The target is a tail assembly chaperone from an uncultured Caudovirales phage.

Target sequence: MATTVYDLLDIELSDGTTITLRPLPIKQLRRFMDVINDMQKTENESEDAAMEIFIKAAMICLQTLRPDLANDKDKFEEVVEIPTMMKILEVVGGLKLTDPNLLGAALVGTN

Starting nanobody, numbered sequentially along the chain: QVQLVESGGGLVQPGRSLRLSCAASGYLFRYLAVAWYRQAPGKQRELVASITADGDANYADSVKGRFTISRDNGKNTVYLQMNSLKPEDTAVYYCNVPFLNYWGQGTQVTVSS

Here is the predicted structure of the unmutated complex.
Amino acid sequence: MATTVYDLLDIELSDGTTITLRPLPIKQLRRFMDVINDMQKTENESEDAAMEIFIKAAMICLQTLRPDLANDKDKFEEVVEIPTMMKILEVVGGLKLTDPNLLGAALVGTN
Amino acid sequence: QVQLVESGGGLVQPGRSLRLSCAASGYLFRYLAVAWYRQAPGKQRELVASITADGDANYADSVKGRFTISRDNGKNTVYLQMNSLKPEDTAVYYCNVPFLNYWGQGTQVTVSS
């Protein structure tokens, strides 16, 4: 199995368990991008609505690694904190929040 | 609903400095990248600078070395320090959270002799 830099990152959840992050398979990446693109279509959407979209996208990111969390929103919200969720989105989903050219092809094409 | 409010613009002579502020409401701002864009009359909006939640900054070539972006997550605010201003820096400057497509209303910067 080929290993990338993304496959080496470990994160700790608030319940003390550890997940080794790795990139999504293409099928799950398409689902992830569909969710993120829907968020990008609405300017100034409520922060609560944006949060639900982030949670849904992060749960997709965990489908292979932690299906128990990916399929149980209440459990996901109990053990995954906001900074951890953002890291999952970045590393697994490929949303490079630090890159000013971020998402030009996938998420920011409407301006 | 999240609001972004820019301030600090004005009319200044070439070579002078201004500091722009982008104040945000809400709880997600401190976890997301923030960018400054500008738009001059008749031109397309262009990226000026961006900063990660962790403080890593990036700049357009046209402002590199003159502008500095920074953030204070305790105040939910991002700043753009603009030094050595030139007439071509004249524009409306917008604060933006690209990932959420959040935009401020803009602040005018005019650099004129």

All structures and changes in binding described here are computational predictions, and none has been checked by experiment.

## Y31F in CDR1

What happens when binder Y31 loses its hydroxyl through Y31F? The starting design, which is the first reference, cannot be placed reliably on the target, so this tyrosine has no contacts to assign. Predicted binding is about the same, and the substitution is not kept. The variant's placement is just as uncertain, so it reveals little about this position.

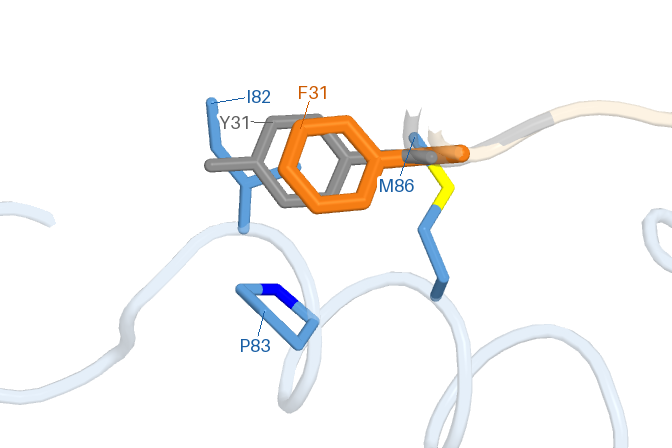
Y31F is shown near target I82, P83 and M86, with the old side chain in gray, the new one in orange and target residues in blue. Dashes in these pictures mark polar contacts in a single prediction; only those that persist from model to model count as bonds in the text.

## Y102W in CDR3

How does the larger ring system of Y102W fare? Binder Y102 likewise has no dependable contacts in the reference. The modelled interface improves, and this variant becomes the reference. W102 packs against target N44 and E47 and hydrogen-bonds to the backbone of target E45. A broad ring that also donates a hydrogen bond probably helps anchor the nanobody where this target loop meets a helix.

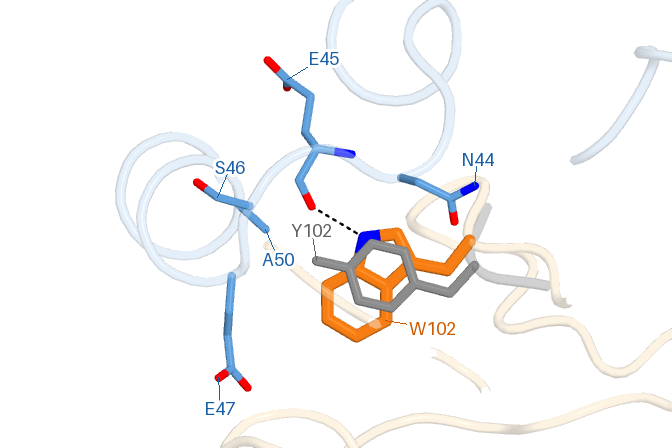
Y102W is shown with target N44, E45, S46, E47 and A50.

## Y27P in CDR1

What does Y27P do to CDR1? Binder Y27 lies against target E47, M51 and I82, and its backbone hydrogen-bonds to E47. The substitution is expected to enhance affinity and is carried forward. P27 retains only the packing against E47 and I82, but neighboring binder L28 now reaches target A50 and M51. Removing the bulky ring may let that leucine settle onto the helix.

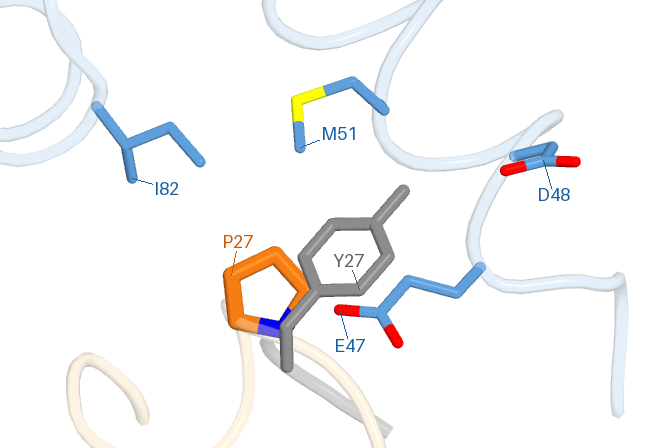
Y27P is shown with target E47, D48, M51 and I82.

## A33R in CDR1

What comes of introducing a long, positively charged side chain with A33R? Binder A33 only grazes target L97. The modelled interface is essentially unchanged, so alanine stays. R33 hydrogen-bonds to the backbone of target T98 and rests against target D99 and P100. These contacts bring no net gain, perhaps because holding a flexible arginine against a loop costs as much as it returns.

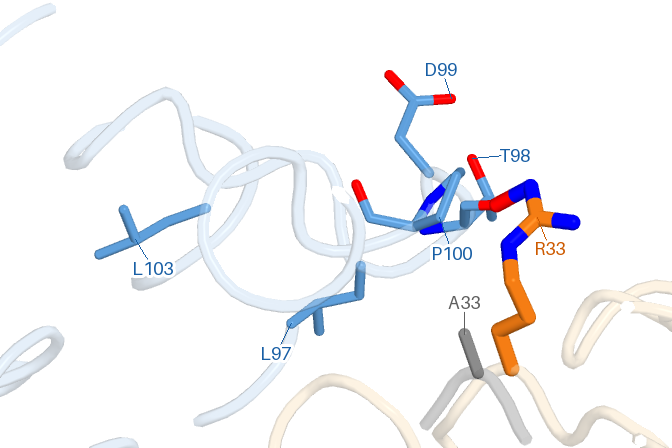
A33R is shown with target L97, T98, D99, P100 and L103.

## D54L in CDR2

Does it matter if D54L replaces an acidic side chain with a hydrophobic one? Binder D54 makes only glancing contact with target T98. Expected affinity hardly moves, and the reference stands. L54 finds no lasting partner on the target, which suggests that this position is too peripheral for the change to count.

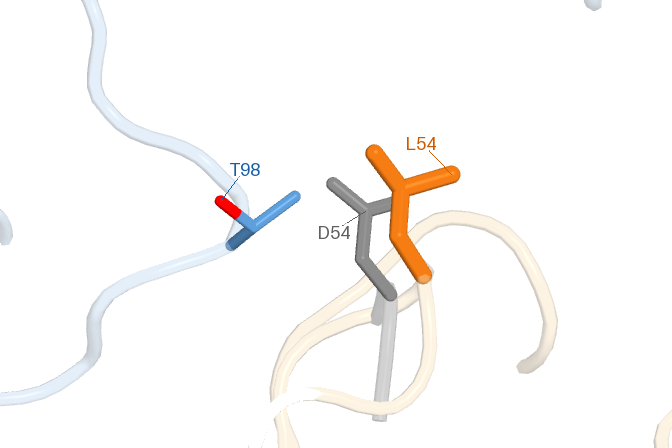
D54L is shown with target T98.

## F99L in CDR3

How does the interface respond when F99L exchanges an aromatic ring for a smaller, branched side chain? Binder F99 packs against target I36, M39, F54, L95 and L97, with a backbone hydrogen bond to target Q40. The modelled interface improves, and F99L joins the reference.

L99 keeps target M39, F54 and L95, while the backbone of binder P98 takes over the bond to Q40. Binder L32 also shifts from target L97 to F54. Leucine touches less than phenylalanine does, but it may fit this hydrophobic patch better and let its neighbors close in.

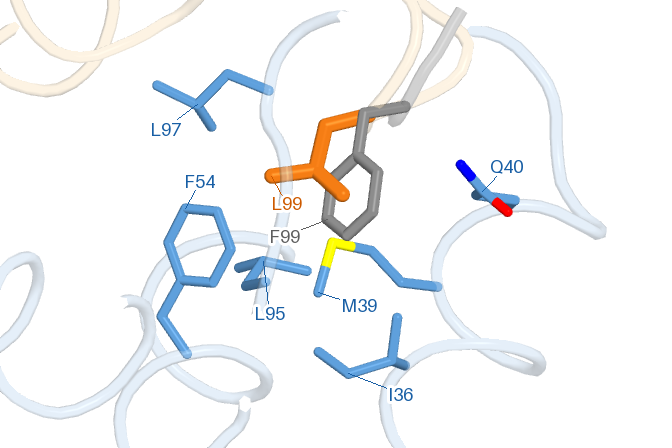
F99L is shown with target I36, M39, Q40, F54, L95 and L97.

## L99Y in CDR3

What about a ring with a polar tip at the same position, L99Y? Binder L99 sits against the hydrophobic side chains of target M39, F54 and L95. The variant is expected to reduce affinity, so leucine remains. Y99 leaves that patch, lying against target K96 and L97 and hydrogen-bonding to the K96 backbone. The hydroxyl is probably hard to bury there, and the new bond does not appear to repay the lost packing.

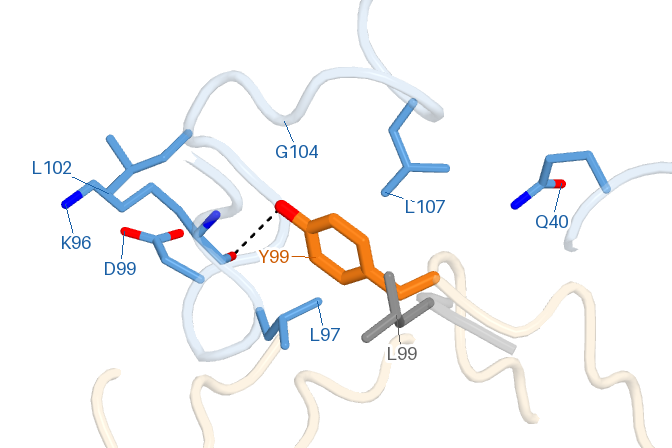
L99Y is shown with target Q40, K96, L97 and D99 among the nearby residues.

## F29H in CDR1

What is the effect of a smaller, more polar ring, as in F29H? Binder F29 only brushes target E47. The modelled interface deteriorates, and the substitution is dropped. H29 has no persistent contact with the target, so the contacts offer little explanation. Phenylalanine may instead support the shape of CDR1 from within the nanobody.

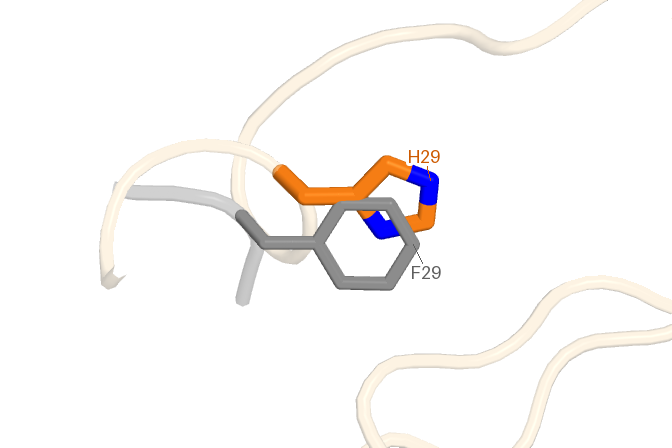
F29H is shown with no target residue close enough to be drawn.

## G26Y in CDR1

What follows when G26Y puts a large side chain where there is none? Binder G26 has only marginal contact with target E47. The modelled interface deteriorates sharply, and glycine is retained.

Y26 packs against target E47 and F54, and binder A33 and L99 gain contacts with target L97. However, binder P27 loses its packing on target E47 and I82, and binder L28 loses its backbone hydrogen bond to E47. The tyrosine seems to displace a well-seated stretch of CDR1, which may also need glycine's backbone freedom.

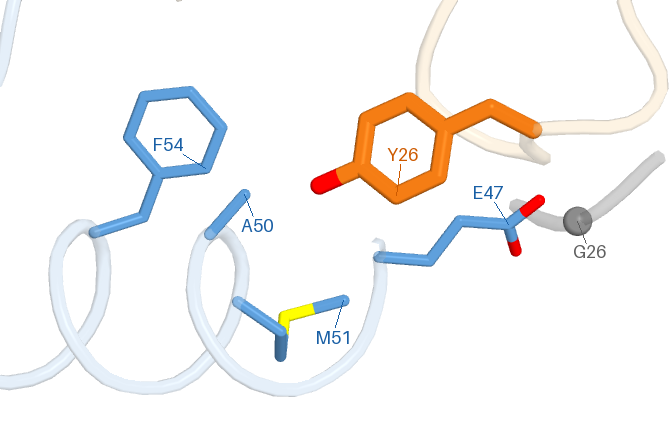
G26Y is shown with target E47, A50, M51 and F54.

## N101R in CDR3

How does N101R play out beside an acidic target residue? Binder N101 packs against target Q40 and E43, hydrogen-bonds to the Q40 backbone, and pairs backbone to backbone with target N44. Predicted affinity stays about level, and the reference is unchanged.

R101 preserves these interactions and adds a salt bridge to E43. Nearby, binder L99 touches target L97 and replaces binder P98 in bonding to Q40. The salt bridge may be worth little because water competes for both charges.

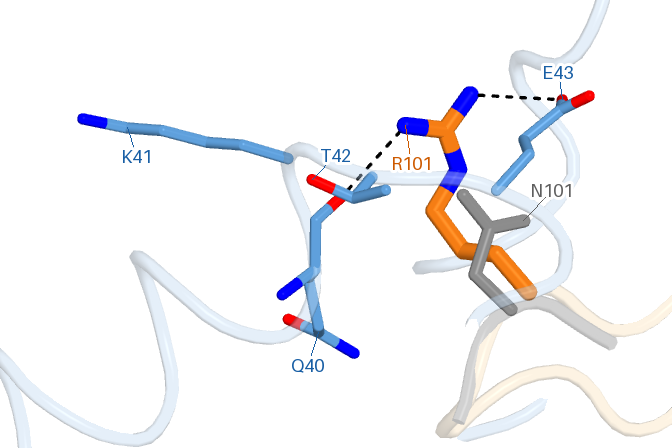
N101R is shown with target Q40, K41, T42 and E43.

## L100R in CDR3

And what does arginine do one position earlier, in L100R? Binder L100 nestles against target M39, A50 and F54. This substitution is expected to reduce affinity greatly and is discarded. R100 still touches A50, but trades M39 and F54 for a salt bridge to target E47 and a hydrogen bond to the backbone of target E45. Binder W102 also loses its packing on E47. The polar gains apparently cannot replace a leucine fitted into a hydrophobic site.

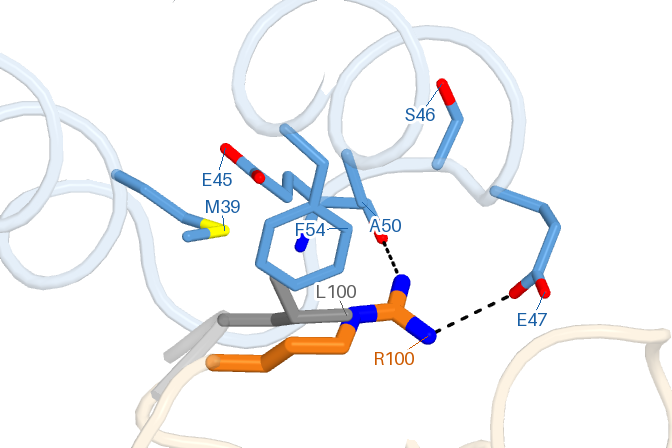
L100R is shown with target M39, E45, E47, A50 and F54.

## L28Y in CDR1

How does the target's helix receive L28Y? Binder L28 packs against target E47, A50, M51 and F54, and its backbone hydrogen-bonds to E47. The modelled interface deteriorates, so the reference keeps leucine.

Y28 hydrogen-bonds to the E47 backbone and still packs on E47, M51 and F54, but not A50. Binder G26 gains a backbone bond to E47, while binder P27 loses its packing there and binder L32 comes away from target F54. The larger ring probably pushes its neighbors out of place.

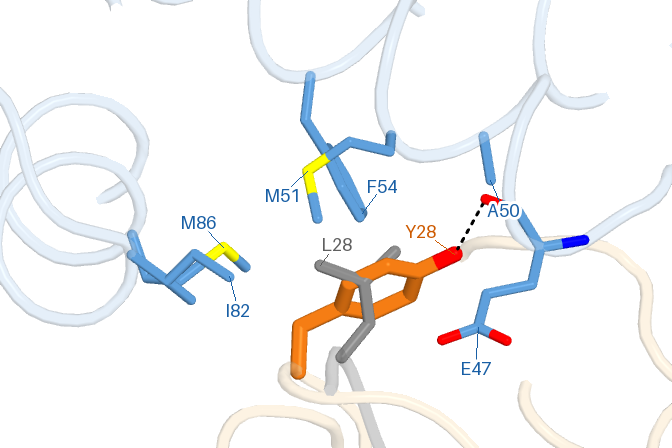
L28Y is shown with target E47, A50, M51, F54, I82 and M86.

## S50T in CDR2

Does the extra methyl group of S50T make a difference? Binder S50 rests against target L103. The modelled interface is much as before, and serine stays. T50 touches target P100 instead, so the variant appears to exchange one minor contact for another of similar value.

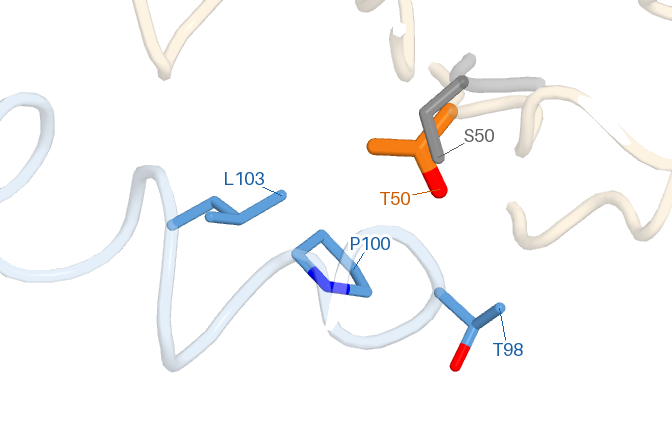
S50T is shown with target T98, P100 and L103.

## L28E in CDR1

What happens when L28E brings a negative charge to position 28? Binder L28 covers target A50, M51 and F54, besides packing on and hydrogen-bonding to target E47. A steep drop in affinity is expected, and the substitution is set aside. The nanobody can no longer be placed with confidence, so no new contacts can be assigned. A carboxylate is likely a poor match for a hydrophobic surface bordered by the acidic E47.

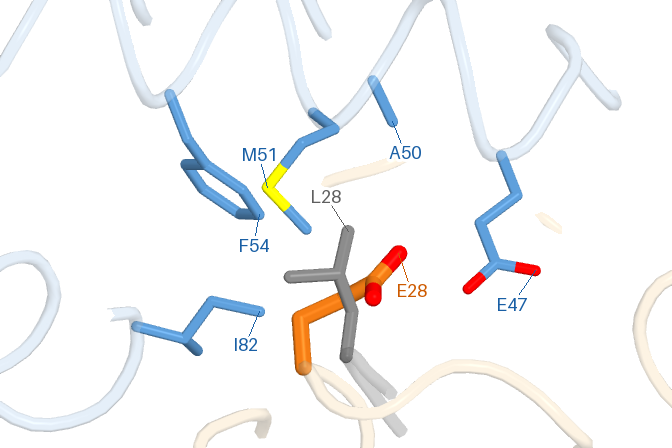
L28E is shown with target E47, A50, M51, F54 and I82.

## Y31F on the current reference

How does Y31F behave now that the reference has a defined binding mode? Binder Y31 packs against target I82, P83 and M86. Expected affinity is again about the same, and tyrosine is retained. F31 touches the same residues, and binder L99 gains a backbone hydrogen bond to target Q40. The ring seems to do the work here, with the hydroxyl contributing little.

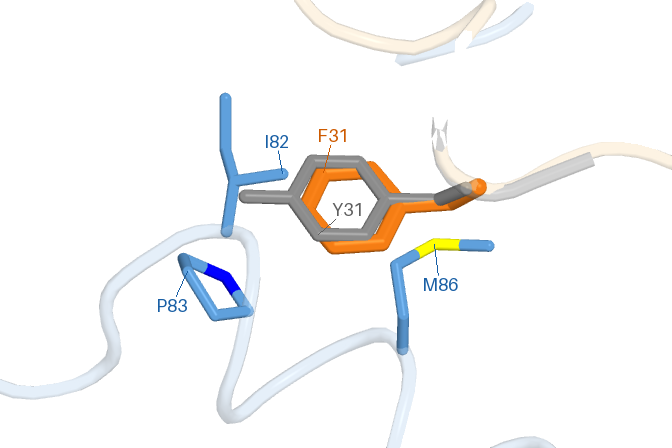
Y31F is shown with target I82, P83 and M86.

## L100F in CDR3

What if position 100 stays hydrophobic but grows, through L100F? Binder L100 contacts target M39, A50 and F54. The modelled interface deteriorates severely, and leucine is kept.

F100 touches the same residues. Binder W102 gains contact with target A50, while binder P98 loses its backbone bond to target Q40. These changes hardly explain so large a loss. Together with L100R, the result suggests that the site needs leucine's size and shape as well as its hydrophobicity.

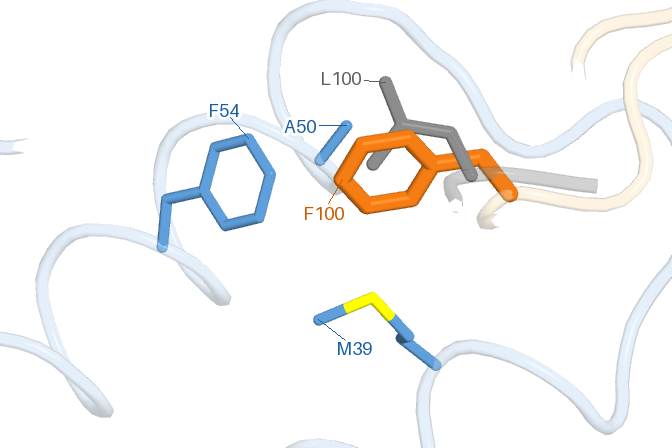
L100F is shown with target M39, A50 and F54.

## P27M in CDR1

What changes when P27M swaps a rigid residue for a flexible one? Binder P27 lies against target E47 and I82. The modelled interface holds steady, and proline remains. M27 packs on I82 and makes a backbone hydrogen bond to E47, while binder L99 gains one to target Q40. Since methionine serves about as well, the earlier benefit of Y27P probably owes more to removing tyrosine than to proline's rigidity.

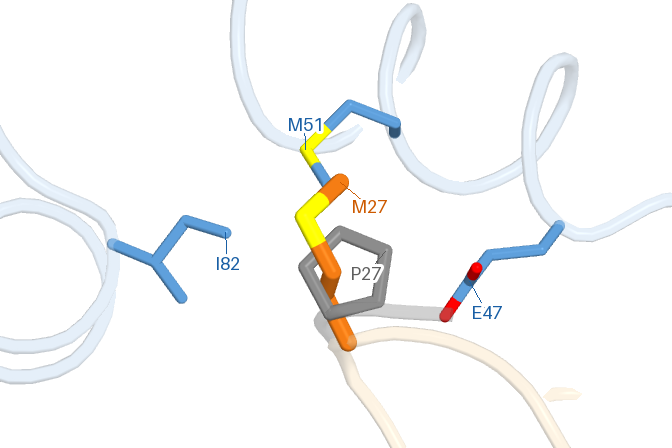
P27M is shown with target E47, M51 and I82.

## A33R on the current reference

How does A33R fare with F99L in place? Binder A33 still only skims target L97. This time the substitution is expected to enhance affinity, and the variant becomes the reference.

R33 makes just a faint contact with target D99, and binder L99 gains a backbone hydrogen bond to target Q40. That bond also appears in variants with no advantage, so the contacts do not explain the gain. Longer-range attraction to the acidic D99 is possible. The two A33R variants differ only by F99L, which suggests that a substitution's value can depend on the rest of the design.

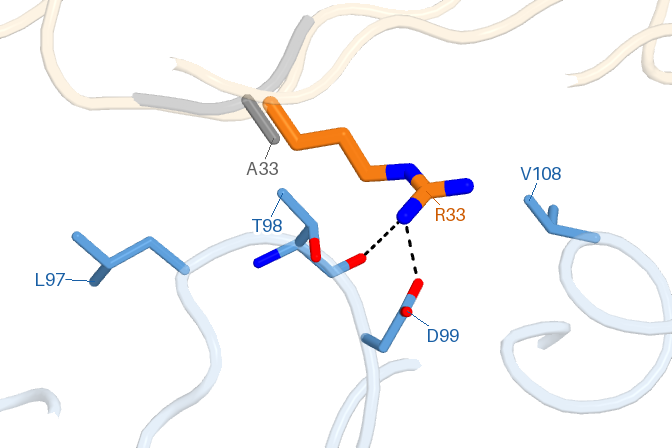
A33R is shown with target L97, T98, D99 and V108.

## What the predictions favor

The best design carries Y27P + A33R + F99L + Y102W. It is predicted to bind far better than the starting nanobody, although confidence in its modelled interface is only moderate.

Final sequence: QVQLVESGGGLVQPGRSLRLSCAASGPLFRYLRVAWYRQAPGKQRELVASITADGDANYADSVKGRFTISRDNGKNTVYLQMNSLKPEDTAVYYCNVPLLNWWGQGTQVTVSS

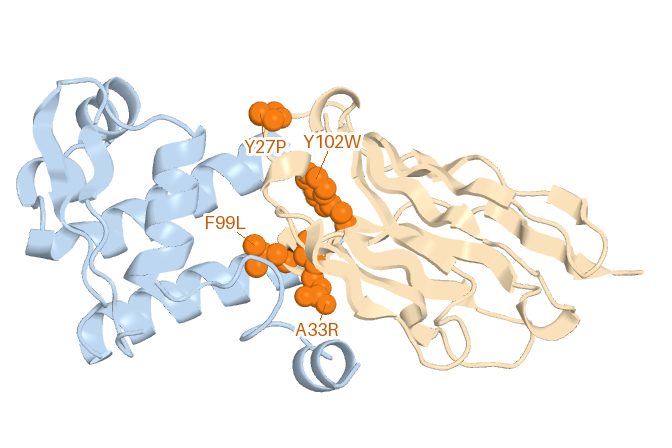
The final complex is shown with the target in pale blue, the binder in pale orange and the side chains that differ from the start as orange spheres.

The predictions favor a close hydrophobic fit around target M39, A50, M51, F54 and L95. Binder L28, L99 and L100 carry this core, with binder L32 also resting on target F54. At positions 28, 99 and 100, leucine outperforms every alternative tried.

Beside the core, the models favor tryptophan at binder position 102, against target N44 and E47. Binder N101 and framework W103 hold the same target loop through backbone hydrogen bonds to N44, and position 101 accepts arginine equally well. Toward target I82, proline or methionine suits binder position 27, and either tyrosine or phenylalanine at binder position 31 covers target I82, P83 and M86. Arginine at binder position 33 is favored only alongside L99, while the substitutions tried at binder positions 50 and 54 make little difference.

The predictions argue against aromatic rings at binder positions 28, 99 and 100, and against replacing L28 or L100 with a charged residue. They also favor leaving binder G26 and F29 alone, even though both make little contact with the target. Above all, they favor preserving the fit of the leucines over adding a salt bridge or hydrogen bond at its expense.